User: This site on HypC from Thermofilum mixes acidic side chains with aromatic and aliphatic ones, so a binder has to cover greasy surface without leaving charges stranded. How does this nanobody approach it?

Target: MCWGTLAVVLEVSEDGFTAKVDYGDGIAREVILGIGSERIERGDVVIVHAGVIVSKITREGVLEQINFLKEILGEEADEASLVKAYQAVLELAERISSS

Starting nanobody: QVQLQESGGGLVQAGGSLRLSCAASGSIFSISIMGWYRQAPGKQRELVAAINSGGIARYANSVKGRFTISRDNAANTVYLQMNSLKPEDTAVYYCNVRQPLGLGVFGSYWGQGTQVTVSS

Advisor: Binder I33, A50, N52, I56 and R58 surround target F17, while framework L47 meets target E14 and D15. In CDR3, R98 pairs with target D15 and E30, and G104 and F106 lie along the strand carrying E30. Numbering is sequential along each chain, not by an antibody scheme. All structures and outcomes here are computed, with no measurement behind them.

User: Does L101->I/F106->W gain or lose predicted affinity against the start?

Advisor: It gains a great deal in the prediction and becomes the baseline. In CDR3, neither residue at 101 keeps a target contact. W106 covers target T18, E30 and I32 as F106 does, but not V31. Binder R98 adds a hydrogen bond to target S13, while binder I31 and A50 ease off target I32 and D15, respectively. The broader ring may suit this strand, but neither change can be credited alone.

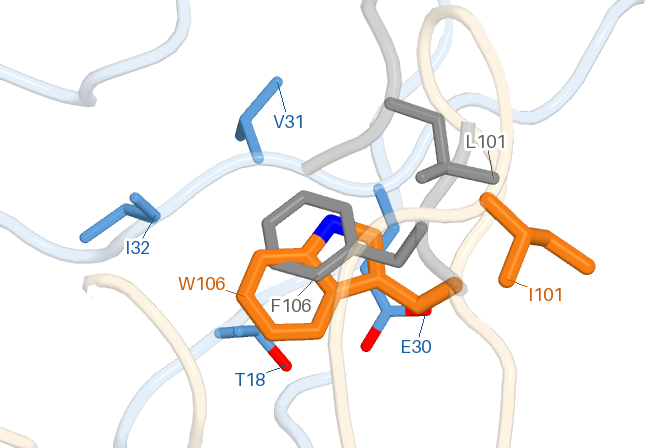
L101->I/F106->W near target T18, E30, V31 and I32, with old side chains gray, new ones orange and target residues blue. Here and below, any dashes link polar atoms that lie close in one sampled model; the text counts only contacts that most of the models share.

User: True or false: I56->L is predicted to outperform the baseline.

Advisor: False, it is predicted to fall far short. I56 in CDR2 rests against target F17, and with leucine no reliable bound arrangement emerges. Both are equally greasy, so the position of the branch probably matters.

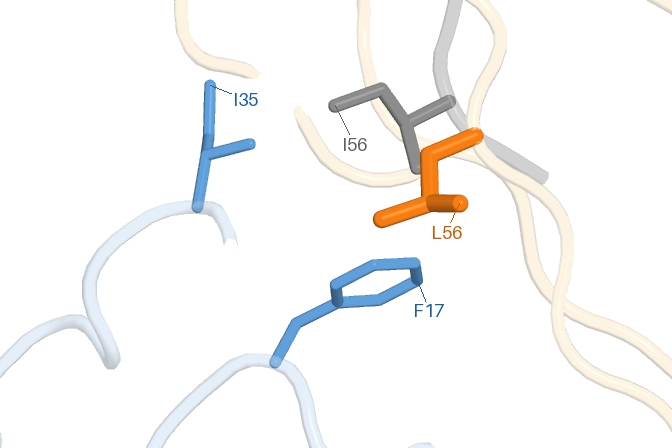
I56->L beside target F17 and I35.

User: Does R58->H impair predicted binding?

Advisor: Yes, predicted binding suffers badly. R58 in CDR2 lies against target G16 and F17, whereas the variant cannot be placed with confidence. Histidine may lack the reach to cover that loop.

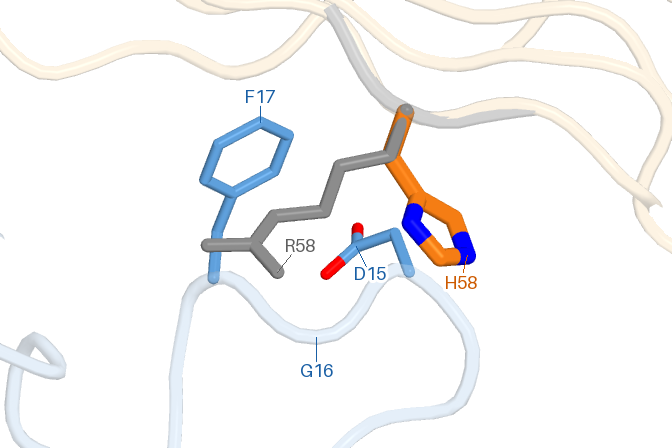
R58->H overlaid on the earlier pose, with target D15, G16 and F17.

User: Does N52->I raise or lower modelled affinity?

Advisor: It lowers modelled affinity sharply. Both residues at this CDR2 position contact target F17, and binder W106 even gains a hydrogen bond to the target E30 backbone. The contacts do not explain the loss.

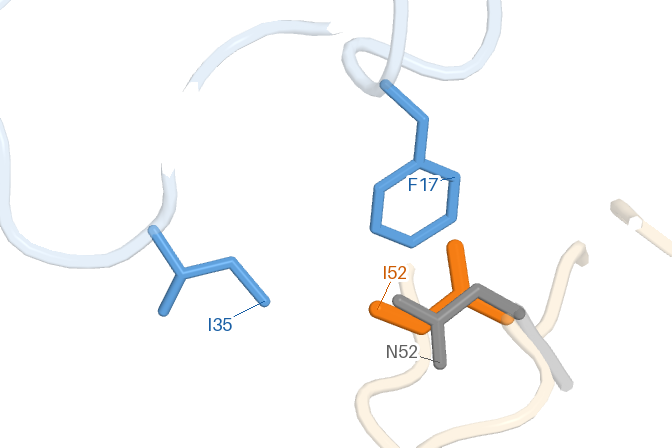
N52->I beside target F17 and I35.

User: True or false: R58->L/G104->M is expected to beat the baseline.

Advisor: False, it is expected to bind far worse. In the baseline, R58 covers target G16 and F17, and G104 makes a backbone hydrogen bond with target E30. The variant has no trustworthy pose, and this round cannot apportion the damage.

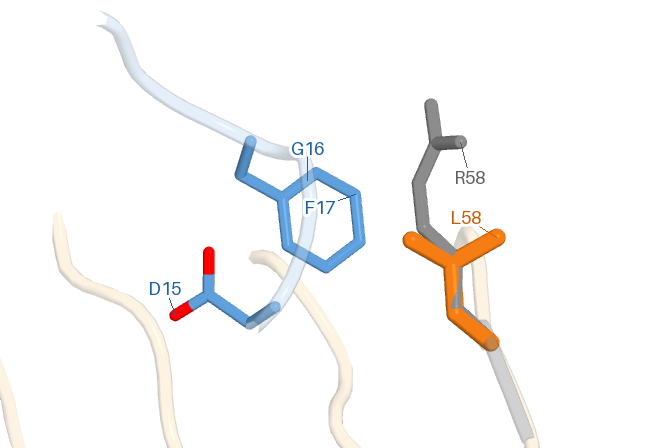
R58->L overlaid on the earlier pose, with target D15, G16 and F17.

User: Does A50->S/N52->R weaken computed binding?

Advisor: No, computed binding is about the same, so the baseline stays. Both CDR2 positions keep their contact with target F17. S50 adds a hydrogen bond to target D15, and R52 reaches target I32 and bonds to the L33 backbone, while binder R58 leaves target G16. The new bonds may only repay the cost of taking polar groups out of water.

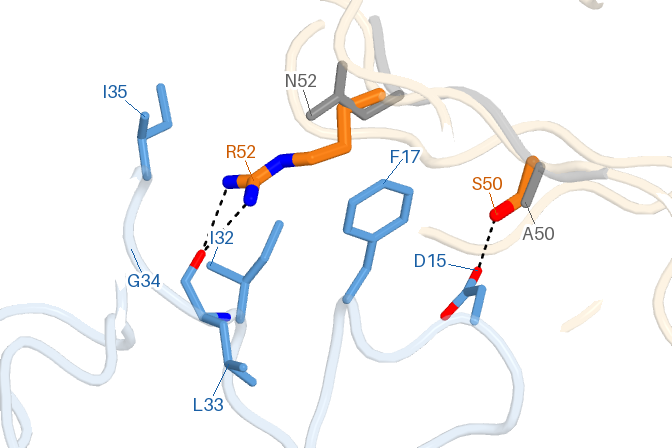
A50->S/N52->R with target D15, F17, I32 and L33.

User: Does G104->E lose or gain predicted affinity?

Advisor: It gains predicted affinity and is carried into the baseline. This CDR3 position keeps its backbone bond with target E30, and the new side chain lies against target Y23, R29 and V31, hydrogen bonding to Y23. Glutamate plausibly helps by covering surface that glycine cannot reach while offering the tyrosine hydroxyl an acceptor.

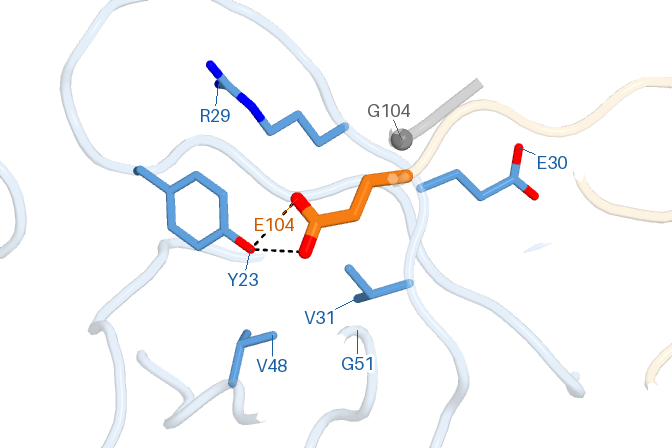
G104->E with target Y23, R29, E30 and V31.

User: True or false: I31->S/A57->P is modelled to outperform this baseline.

Advisor: False, it is modelled as far weaker. I31 in CDR1 only grazes target I32, and A57 in CDR2 has no lasting contact, yet the variant finds no dependable pose. Such sparse contacts leave the drop unexplained.

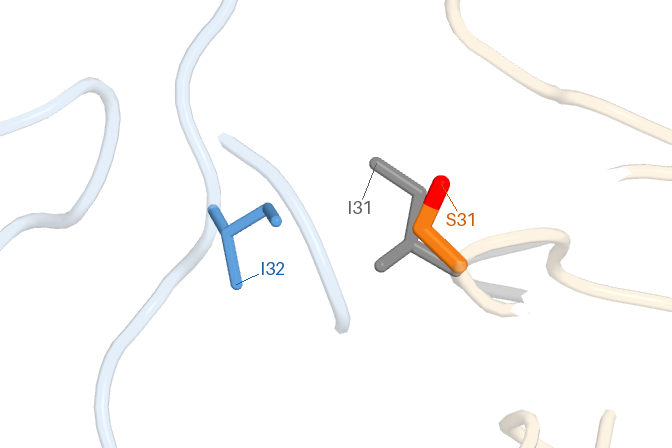
I31->S overlaid on the earlier pose, with target I32.

User: Does I31->S/L103->Y impair predicted binding?

Advisor: Yes, the predicted loss is large. S31 brushes target I32 and V52, and Y103 in CDR3 brushes target T5, where leucine has no steady partner. Binder P100 gains contact with target I32 and G51, and binder R98 with T18. However, binder L47 and R98 lose their hydrogen bonds to target E14 and S13, and binder R58 leaves G16. Loosening that target loop may be the cost.

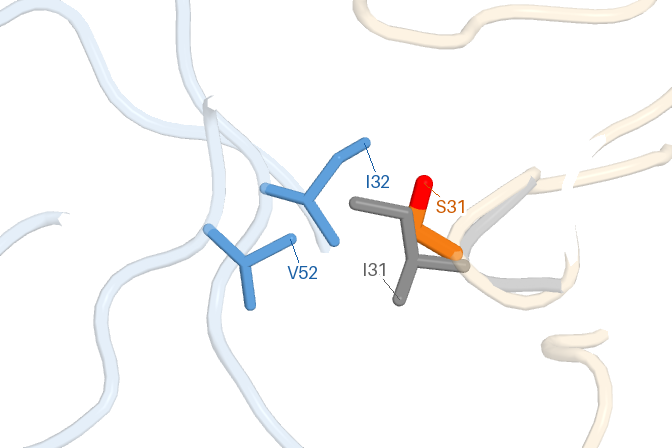
I31->S with target I32 and V52, the old binder overlaid on the new pose.

User: Is I51->L/R58->Y a gain or a loss in computed affinity?

Advisor: It is a heavy computed loss, with no convincing pose. I51 in CDR2 only skims target F17, while R58 covers both G16 and F17. Neither change is isolated, though the histidine result makes losing arginine a reasonable suspect.

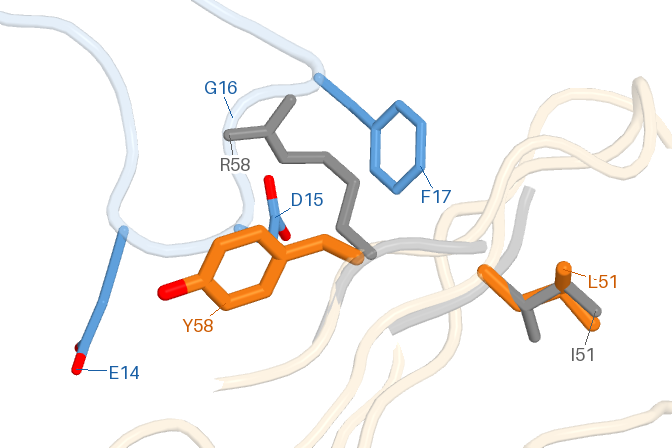
I51->L/R58->Y overlaid on the earlier pose, with target E14, D15, G16 and F17.

User: True or false: A57->P/L103->Y is predicted to bind better than the baseline.

Advisor: False, they roughly tie in the prediction, and neither change is kept. Where the old residues have no steady contact, P57 skims target F17 and Y103 skims target G51. Binder R58 adds a hydrogen bond to the target G16 backbone. Tolerance of this pair casts suspicion on I31->S in the earlier rounds.

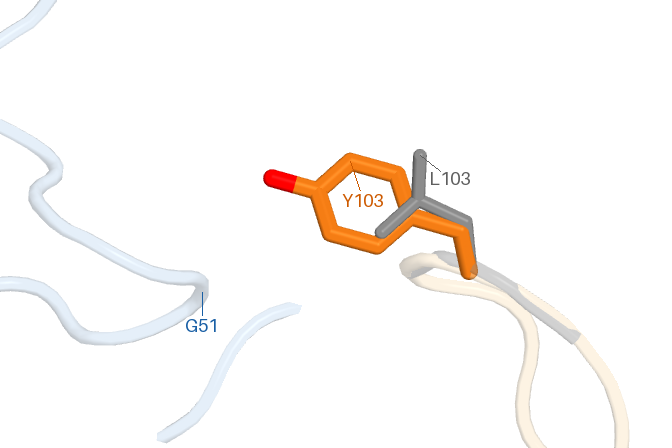
L103->Y beside target G51.

User: Does F29->D/L103->Y harm modelled binding?

Advisor: No, modelled binding is essentially intact, and the baseline stands. Position 29 in CDR1 has no steady partner with either residue, and Y103 again just grazes target G51. Both seem peripheral to the interface.

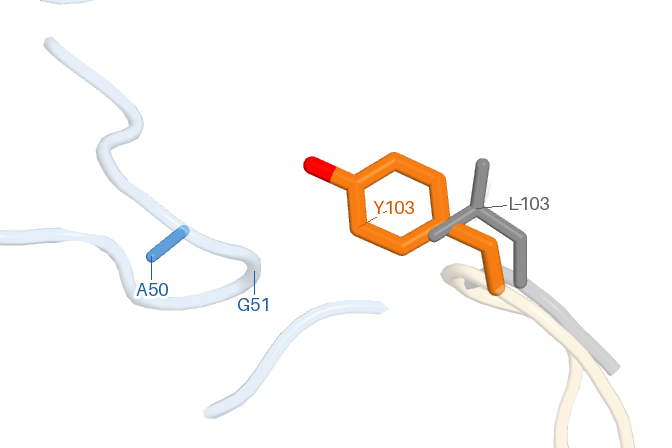
L103->Y beside target A50 and G51.

User: Does I31->S alone gain or lose predicted affinity?

Advisor: It loses a great deal of predicted affinity, so this change suffices for the damage. S31 lightly touches target V52 as well as I32. Binder P100 meets target I32, E104 forms a salt bridge with target R29, and W106 bonds to target E30. Yet the same links to target S13, E14 and G16 disappear again. Isoleucine may help seat the binder so that those loop contacts can form.

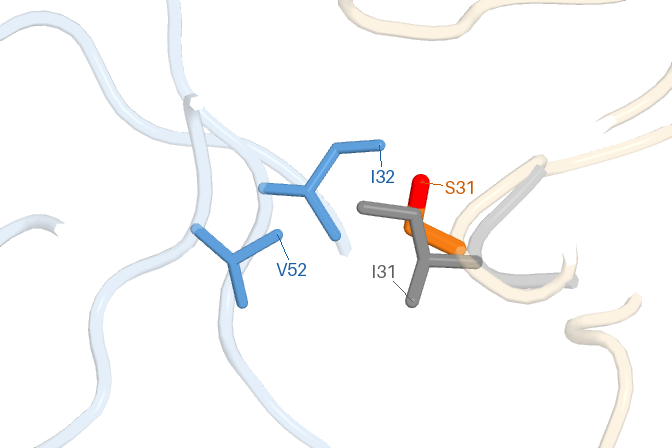
I31->S with target I32 and V52, the old binder overlaid on the new pose.

User: True or false: G54->I is expected to outperform the baseline.

Advisor: False, it is expected to do much worse. G54 in CDR2 has no stable contact, whereas I54 and binder I56 both meet target I35. Added contact does not explain a loss, but the turn may need a backbone shape that glycine adopts more easily.

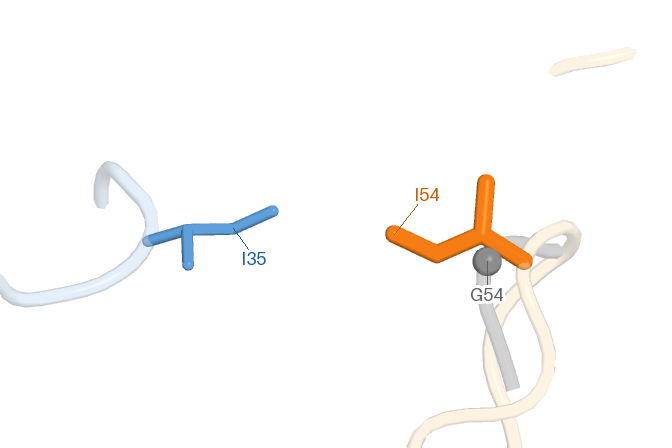
G54->I beside target I35.

User: Does I31->L/R98->K impair computed binding?

Advisor: Yes, computed binding is much poorer, and no reliable pose remains. Baseline I31 grazes target I32, while R98 hydrogen bonds to target S13 and T18 and forms salt bridges with D15 and E30. Lysine keeps the charge but probably cannot span those partners as arginine's flat, branched tip does. Position 31 is also sensitive, so the blame stays unassigned.

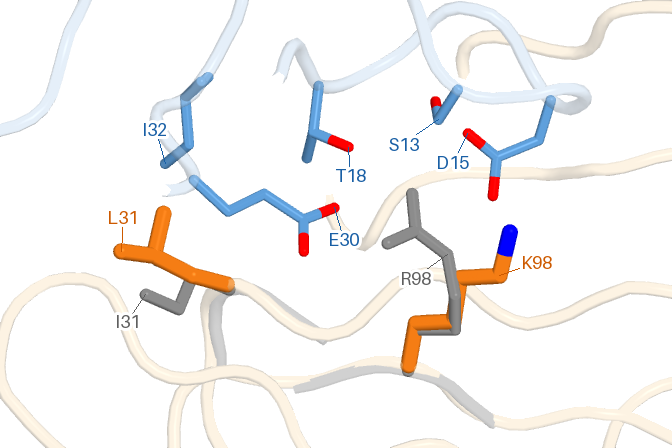
I31->L/R98->K overlaid on the earlier pose, with target S13, D15, T18, E30 and I32.

User: Does A57->P alone raise or lower predicted affinity?

Advisor: Neither, the prediction is about level, and the baseline is retained. Alanine and proline both lack a steady target contact here, and CDR2 apparently accommodates the stiffer backbone.

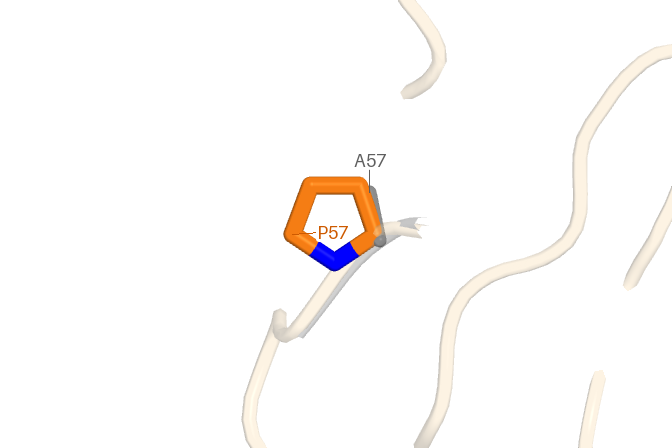
A57->P, with no target residue close enough to draw.

User: Which design is best overall, and what does this target want?

Advisor: The best carries L101->I/F106->W/G104->E and is predicted to bind far better than the start, with moderate confidence in its interface.

Final nanobody: QVQLQESGGGLVQAGGSLRLSCAASGSIFSISIMGWYRQAPGKQRELVAAINSGGIARYANSVKGRFTISRDNAANTVYLQMNSLKPEDTAVYYCNVRQPIGLEVWGSYWGQGTQVTVSS

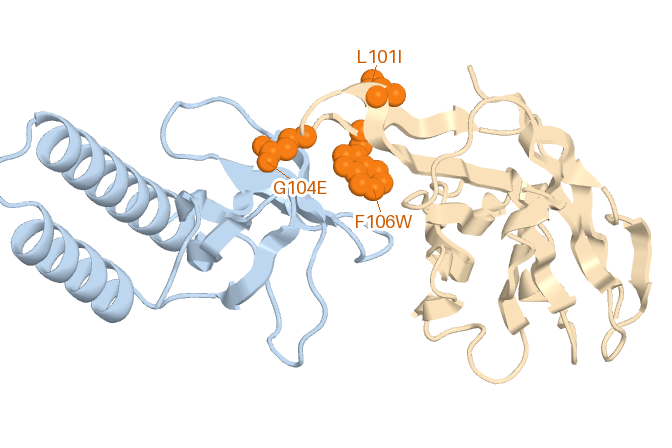
The whole final complex, with the target pale blue, the binder pale orange and side chains that differ from the start as orange spheres.

The predictions favor a close fit around target F17, made by binder I33, A50, N52, I56 and R58, with L47 holding the neighboring E14 and D15. Shape seems to count, with isoleucine preferred at 56 and long arginine at 58. They also favor keeping R98 among the target's acids and hydroxyls. Along the target's E30 strand, they favor glutamate at 104 reaching target Y23, and a broad aromatic at 106, though tryptophan is tested only alongside I101.

They argue against shrinking binder I31 to serine, putting isoleucine at 52 or 54, or trusting seemingly mild swaps at 56 and 58. Extra contacts alone do not ensure better predicted binding, especially when the hold on the target loop from S13 to F17 slips.